# Mutating a nanobody against a Thermococcus RelE/ParE family toxin

Target, a type II toxin-antitoxin system RelE/ParE family toxin from Thermococcus: MSYELILSGKSEKALKKAPPEDRKRIVSALFKLKENPWAMQYKKLRGYPFYRVRVGDWRIIYTVDDEARIVYVVRLGKREGVYDSL

Starting binder, a 121-residue nanobody (VHH): EVQLVESGGGLVQPGGSLTLSCAASGFTSDYYSDAWYRQAPGKKRELVAGIYNDDSAQYMDSVKGRFTISRDNAKNSVYLQMNSLRAEDTAVYYCARYELNLDRGGVYTHWGQGTLVTVSS

The two are predicted to dock like this:
């Protein structure tokens, strides 16, 4: 059973700037999150209401509303910088 | 205008095979994943198989080992090979495309009109 997947403005901007090969891998992970965010190798971020999956050097930071069946992608970016301004 | 057109549905006996095709046209994004869904009368539409942007595939449990999803990027087409068909596989089969469109700012789901598969003795 799939979810509605919504990208934040910052996430869309990051995708537009990503190198084409990285973008391809990130997009595949986004569609997998849409299908089942709980089947991914996610981690809950300590001190935040967010989850994280890894895609090479990139991280996707998101929330899941299981009742509404929404995955909201809050940020995506490389390792250290993705957590700035959370 | 984007379009998904399914073909290949029909009447087949149990144990038989069919190949479904979905031709995509008008899409400008290189960032998409494709799937086959099905809907039997009185039931919810359910995912049958998906093929992701990185060519990895996913199947519902009841079709694993019997159905194969594949893609031909040069023809902008996706296929579902259905073998060992059973009566419970009877449904309208829909092609779906999940598209990331950065110019429009989002992820969009596009649906074909469907093709009927009937498995009956």
């Amino acid at each position: 059973m799939s979810y509605e997947l919504i990208l934040s403005g910052k996430s869309e901007k990051a995708l537009k700037k990503a190198p084409p090969e990285d973008r391809k891998r990130i997009v595949s992970a986004l569609f997998k999150l849409k299908e089942n965010p709980w089947a991914m190798q996610y981690k809950k971020l300590r001190g935040y209401p967010f989850y994280r999956v890894r895609v090479g050097d990139w991280r996707i930071i998101y929330t899941v509303d299981d009742e509404a069946r929404i995955v909201y992608v809050v940020r995506l970016g490389k390792r250290e910088g993705v957590y700035d301004s959370l | 205008e984007v379009q998904l057109v399914e073909s290949g549905g029909g009447l087949v006996q149990p144990g038989g095979s069919l190949t479904l095709s979905c031709a995509a046209s008008g899409f400008t994004s290189d960032y998409y994943s494709d799937a086959w869904y099905r809907q039997a009368p009185g039931k919810k539409r359910e995912l049958v198989a998906g093929i992701y942007n990185d060519d990895s595939a996913q199947y519902m449990d009841s079709v694993k080992g019997r159905f194969t999803i594949s893609r031909d990027n040069a023809k902008n087409s996706v296929y579902l090979q259905m073998n060992s068909l059973r009566a419970e596989d009877t449904a309208v089969y829909y092609c779906a495309r999940y598209e990331l469109n950065l110019d429009r700012g989002g992820v969009y789901t596009h649906w074909g009109q469907g093709t009927l598969v009937t498995v009956s003795s």

Every structure and mutational effect here is inferred from computational prediction rather than measured. Numbering is sequential along each chain, with no antibody scheme, and residues belong to the binder unless labelled as the target's.

The starting site centres on the helical stretch from target R23 to E35. Binder S33, Y52, Y98 and V107 surround target F31, CDR2 hydrogen-bonds to target S28 and K32, and CDR3 reaches across to target K16. Each round begins from the best design so far, called the parent sequence.

## Round 1: G106R

G106, in CDR3, only grazes target E12. For the G106R variant, predicted affinity rises sharply relative to the parent sequence.

The arginine forms a salt bridge with target E4 and rests against target I6, probably giving the loop a hold on the target's strand that glycine cannot provide. Elsewhere, Y52 gains a hydrogen bond to target E35, and D54 meets target K24 and R25. G106R is carried forward.

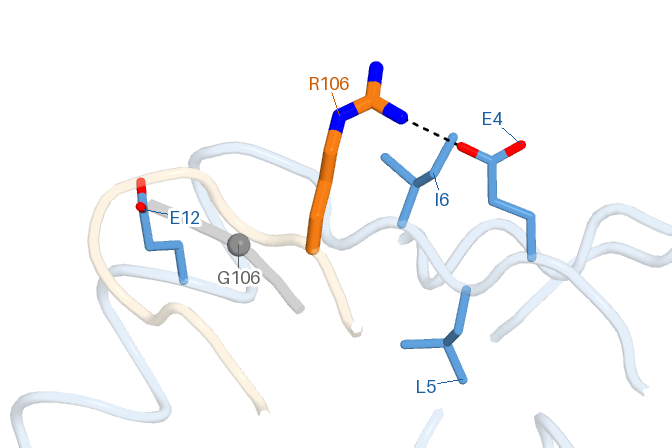
G106R beside target E4, I6 and E12, with the old side chain in gray, the new one in orange and target residues in blue. Dashes in these pictures mark polar contacts in a single prediction; the discussion ignores those that don't recur across predictions.

## Round 2: G105V

G105, in CDR3, shares a main-chain hydrogen bond with target L7. Relative to the parent sequence, G105V makes the nanobody a poorer predicted binder.

Valine touches target L7 and E12, but the main-chain bond disappears. Other contacts rearrange, with R106 leaving target I6. A side chain branched so close to the backbone may interfere with pairing against the strand. Glycine stays.

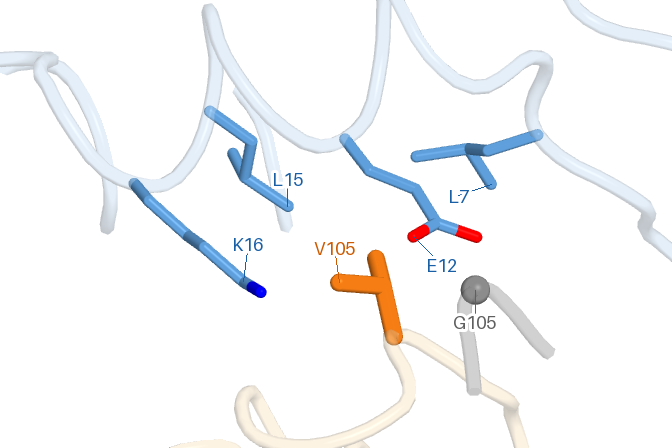
G105V with target L7, E12, L15 and K16.

## Round 3: Y98L

Y98, in CDR3, lies against target F31, K34 and E35 and hydrogen-bonds to that glutamate. After Y98L, the binder is predicted to hold on about as tightly as the parent sequence does.

Leucine still covers target F31 and K34. Both this position and Y52 let go of target E35, and V107 loses its main-chain bond to target L5. Nonpolar contact may be the main job of position 98. The mutation is not kept.

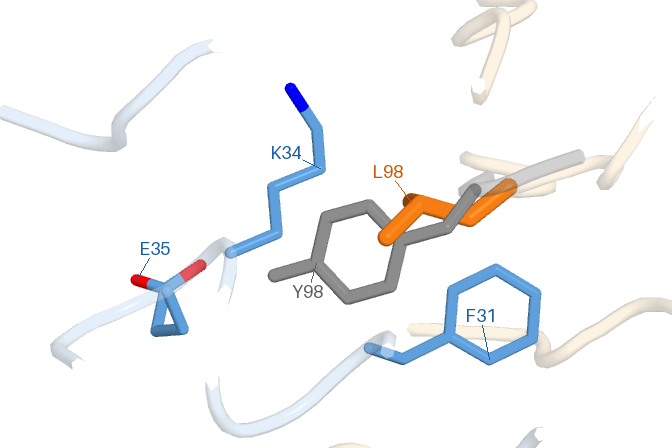
Y98L with target F31, K34 and E35.

## Round 4: T109R

T109, late in CDR3, hydrogen-bonds to target K34. Under T109R, computed binding is far worse.

The complex can no longer be placed with confidence, so its contacts cannot be read. Repulsion between a long, positive arginine and target K34 is a plausible cause. Threonine stays.

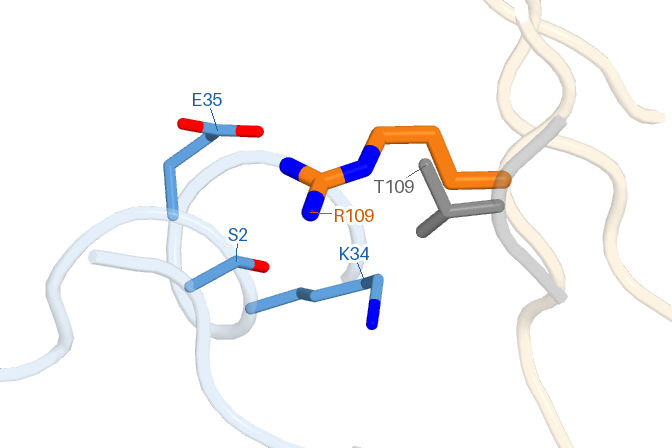
T109R with target S2, K34 and E35.

## Round 5: Y98K

Lysine replaces the CDR3 tyrosine that contacts target F31, K34 and E35. Compared with the parent sequence, the Y98K variant is judged equivalent in predicted binding.

Like leucine, lysine keeps contact with target F31 and K34, presumably through its methylene groups. L100 shifts from target F31 to L7, and V107 again loses its bond to target L5. The aromatic ring appears dispensable, but with nothing gained, Y98 remains.

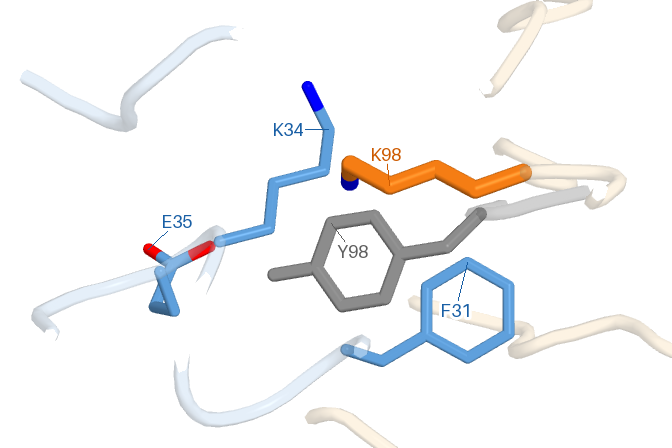
Y98K with target F31, K34 and E35.

## Round 6: L102F and D103E

In CDR3, L102 leans on target L15 and K16, while D103 forms a salt bridge with the same lysine. Introducing L102F and D103E gives no appreciable shift in predicted binding.

Phenylalanine keeps leucine's partners, whereas glutamate finds no lasting contact. The salt bridge may be worth little, as is common for exposed charge pairs, or the mutations may offset each other. Neither is kept.

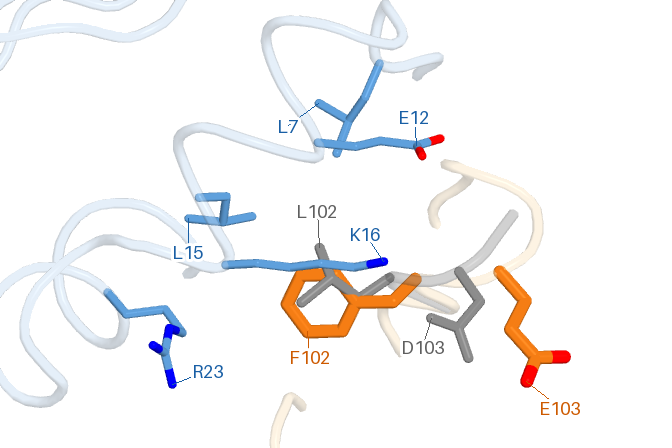
L102F and D103E with target E12, L15, K16 and R23.

## Round 7: E99D

E99, in CDR3, makes only glancing contact with target F31. For the E99D variant, predicted affinity stays level with the parent sequence.

The shorter acid is equally peripheral, which probably explains the tolerance. R106 slips off target I6 at no evident cost. E99 stays.

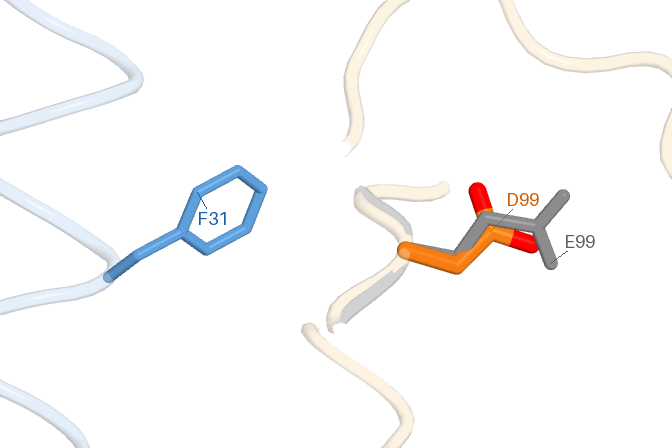
E99D with target F31.

## Round 8: L100V

L100, in CDR3, sits against target F31. L100V makes the nanobody a poorer binder than the parent sequence in the prediction.

Valine touches both target V27 and F31, so the contacts alone do not explain the decline. The shorter, beta-branched side chain may fill this hydrophobic space less well. Leucine is retained.

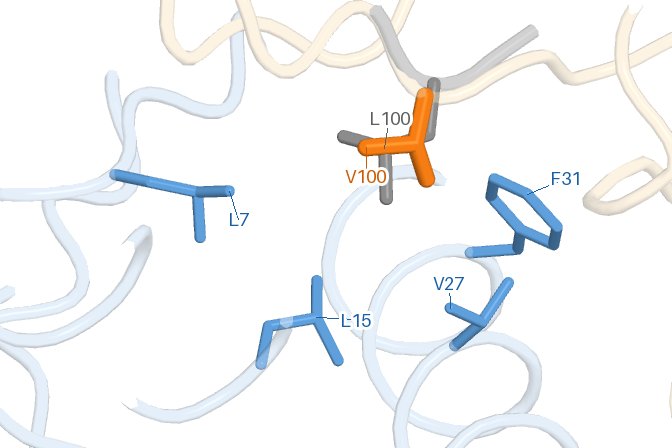
L100V with target L7, L15, V27 and F31.

## Round 9: G105R

Arginine replaces the CDR3 glycine whose backbone pairs with target L7. After G105R, the binder is expected to hold on more tightly than the parent sequence does.

R105 preserves the main-chain bond, adds a hydrogen bond to the backbone of target L7, and lies along target L7, S8, G9 and E12. L102 loses touch with target L15. Unlike valine, arginine is unbranched near the backbone, which may let it cover more surface without disturbing the pairing. G105R is carried forward.

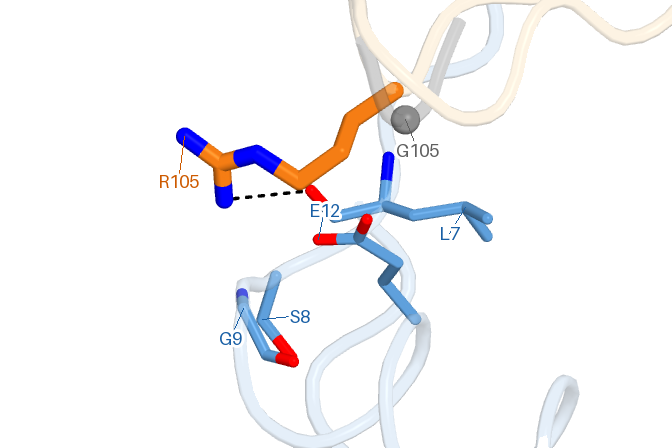
G105R with target L7, S8, G9 and E12.

## Round 10: L100W

Tryptophan replaces the CDR3 leucine resting on target F31. Under L100W, modelled binding is far worse.

The indole reaches target L7, L15, V27 and F31, while R106 regains its salt bridge to target E4 and T109 its hydrogen bond to target K34. These added contacts do not account for the result, though the ring may crowd the interface. Since valine also fares worse, the space seems suited to leucine's size and shape. L100 stays.

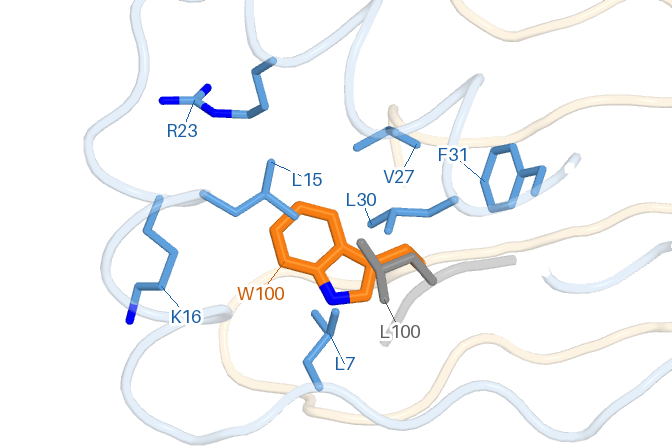
L100W with target L7, L15, V27, L30 and F31.

## Round 11: Y31L and N53L

Binder Y31, in CDR1, touches target R23 and V27 and hydrogen-bonds to the arginine. N53, in CDR2, touches target V27 and has a backbone hydrogen bond to target S28. Set against the parent sequence, the Y31L and N53L variant is judged better in predicted binding.

L31 only brushes the target, while L53 keeps asparagine's contacts and adds target K24. S56 hydrogen-bonds to target K32, and L100 reaches target V27. The loops may settle better against the helix, although this round cannot apportion the gain. Both mutations are carried forward.

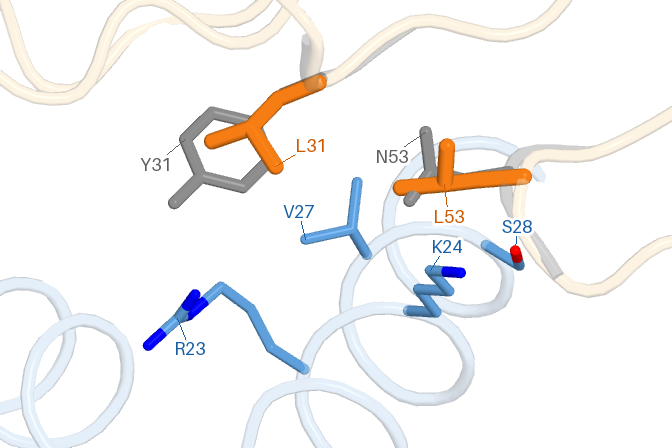
Y31L and N53L with target R23, K24, V27 and S28.

## Round 12: Q58S and T109D

Q58, in CDR2, skims target K32 and E35, and T109 is now only just in reach of target K34. Introducing Q58S and T109D leaves predicted binding essentially where it is.

S58 has no stable contact. D109 forms a salt bridge with target K34, which Y98 also touches. An acid seems to suit this lysine better than arginine does, but the cost of stripping water from the charges may cancel the benefit. Neither mutation is kept.

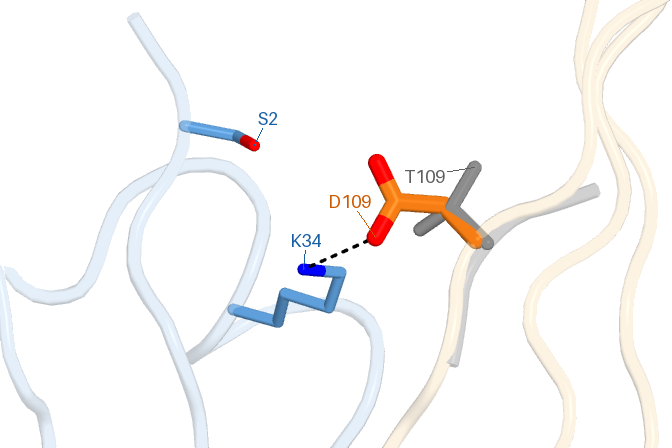
T109D with target S2 and K34.

## Round 13: L53D and R105S

L53, in CDR2, contacts target K24, V27 and S28, while R105, in CDR3, spans target L7, S8, G9 and E12. For the L53D and R105S variant, predicted affinity falls steeply relative to the parent sequence.

Both positions keep their main-chain bonds, but D53 loses target V27 and S105 touches only target L7. Reduced coverage of the target and a charge beside a hydrophobic valine could both contribute. The pair is discarded.

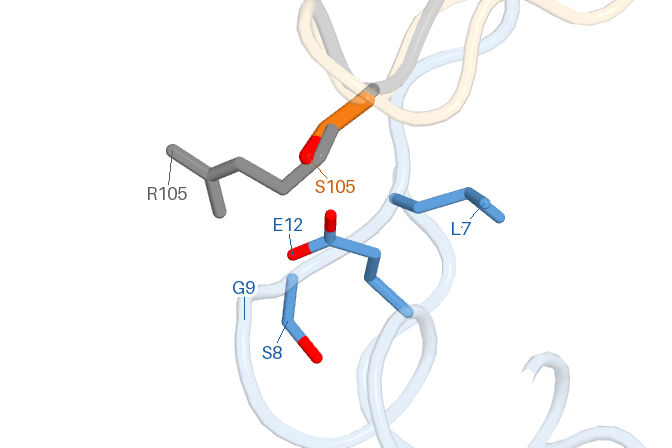
R105S with target L7, S8, G9 and E12.

## Round 14: R105S and T109V

Both positions are in CDR3, with R105 lying along target L7, S8, G9 and E12 and T109 grazing target K34. Together, R105S and T109V make a poorer predicted binder than the parent sequence.

Serine stays paired with target L7 and hydrogen-bonds to target E12, but gives up target S8 and G9. V109 rests on target K34. Both variants containing R105S decline, which points to the loss of arginine's reach, though that mutation is never tested alone. The parent sequence stands.

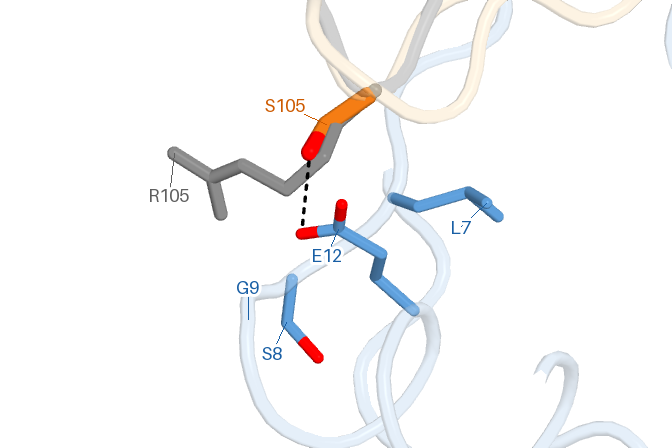
R105S shown against target L7, S8, G9 and E12.

## Round 15: Q58S

Q58, the CDR2 residue at the fringe of target K32 and E35, is now mutated alone. After Q58S, the modelled hold on the target is about as tight as that of the parent sequence.

Serine makes no persistent contact, and Y98 picks up target K34. The glutamine apparently contributes little, but it stays.

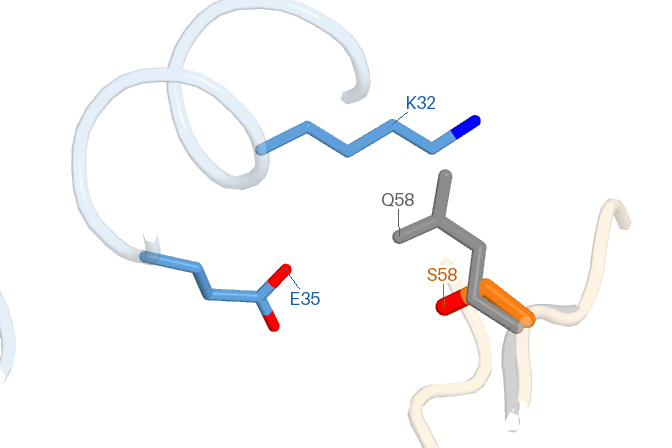
Q58S with target K32 and E35.

## Round 16: L53N and Q58S

In CDR2, L53 returns to asparagine beside target K24, V27 and S28, and Q58, near target K32 and E35, becomes serine. Under L53N and Q58S, predicted binding is essentially unaffected.

N53 keeps leucine's partners and S58 stays out of steady contact. S56 loses its bond to target K32, and L100 leaves target V27. Since Q58S alone is neutral, leucine at 53 seems unnecessary, an indirect hint that Y31L matters in round 11. Neither mutation is adopted.

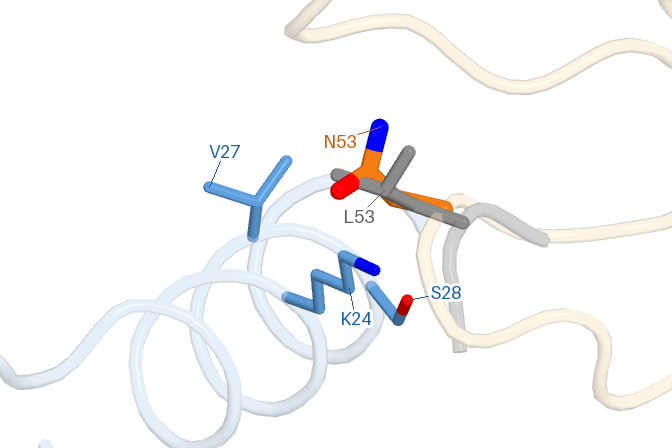
L53N with target K24, V27 and S28.

## Round 17: Y52R

Y52, in CDR2, lies across target S28, F31, K32 and E35 and hydrogen-bonds to the glutamate. Weighed against the parent sequence, the Y52R variant is judged far worse in computed binding.

Arginine finds no stable partner. Framework L47 also loses target E35, L53 its bond to target S28, and D54 its contact with target K24. The flat ring probably seats CDR2 on the helix in a way that a flexible cation near target K32 cannot. Y52 stays.

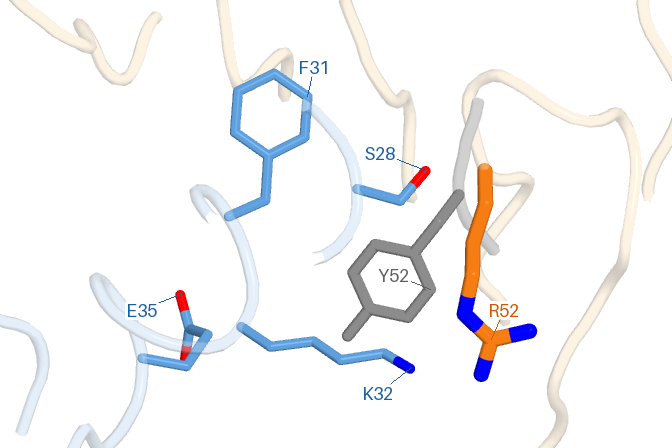
Y52R with target S28, F31, K32 and E35.

## Round 18: D54I

D54, in CDR2, nestles against target K24, R25 and S28, with backbone and side-chain hydrogen bonds to the serine. Introducing D54I brings a decline in predicted binding.

Isoleucine still touches target K24 and R25 but loses the bonds to target S28. Y52 also leaves that serine, and S56 releases target K32. A small, acidic hydrogen-bond acceptor likely suits this polar, basic patch better than a hydrocarbon does. D54 is retained.

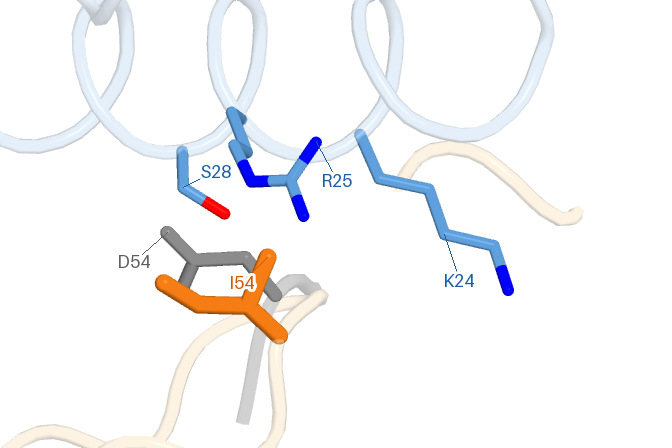
D54I with target K24, R25 and S28.

## Round 19: L53I

L53, in CDR2, rests on target K24 and V27 and has a backbone hydrogen bond to target S28. For the L53I variant, predicted affinity stays level with the parent sequence.

Isoleucine preserves these interactions and also presses against target S28. The position seems to accept uncharged side chains of similar size. Leucine stays.

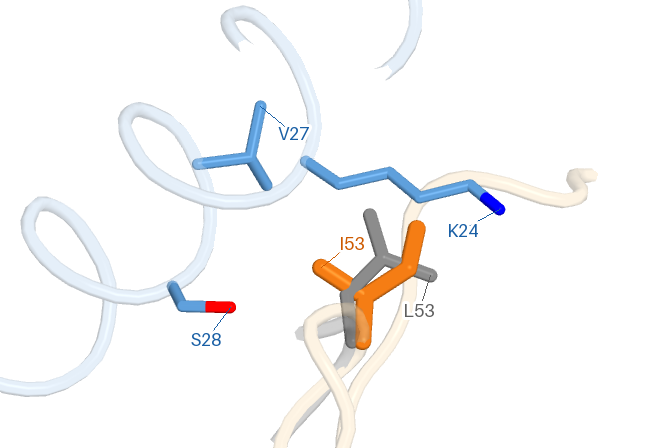
L53I with target K24, V27 and S28.

## The final sequence

The best design carries Y31L, N53L, G105R and G106R. It is predicted to bind far better than the starting nanobody, and its interface is modelled with confidence.

Final binder: EVQLVESGGGLVQPGGSLTLSCAASGFTSDLYSDAWYRQAPGKKRELVAGIYLDDSAQYMDSVKGRFTISRDNAKNSVYLQMNSLRAEDTAVYYCARYELNLDRRRVYTHWGQGTLVTVSS

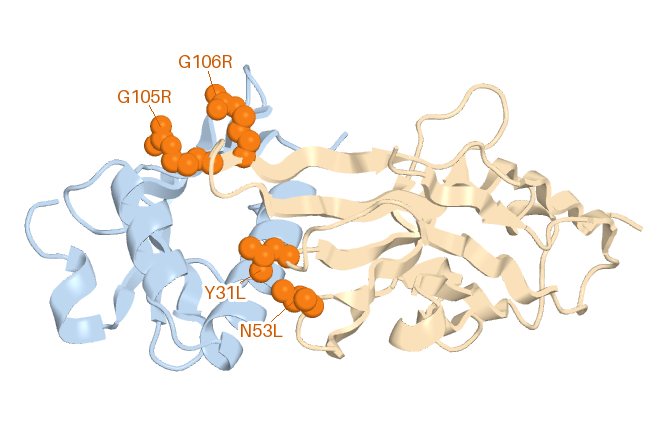
The whole final complex, with the target in pale blue, the binder in pale orange and side chains that differ from the start as orange spheres.

## What this target wants from a binder

Along the target's strand, the predictions favor backbone pairing supported by long side chains. R105 and V107 make main-chain bonds to target L7 and L5, respectively, and R105 extends over target S8, G9 and E12. Arginine at 106 gives a large predicted gain over glycine, although its contacts with target E4 and I6 do not persist in the final model, leaving the reason uncertain.

On the helix, they favor tyrosine at 52 across target F31 and E35, aspartate at 54 bonded to target S28, and leucine at 100 against target V27 and F31. The leucines at 31 and 53 help as a pair, though position 53 also accepts isoleucine or asparagine. Positions 58, 98, 99, 102 and 103 tolerate the substitutions tried.

The predictions disfavor arginine at 52 or 109, each near a target lysine, along with isoleucine at 54, valine or tryptophan at 100, and valine at 105. Serine at 105 and aspartate at 53 are also suspect, though seen only in double mutants. Extra contacts alone do not ensure better predicted binding, which appears to depend on side chains that fit the available space and leave the backbone pairing intact.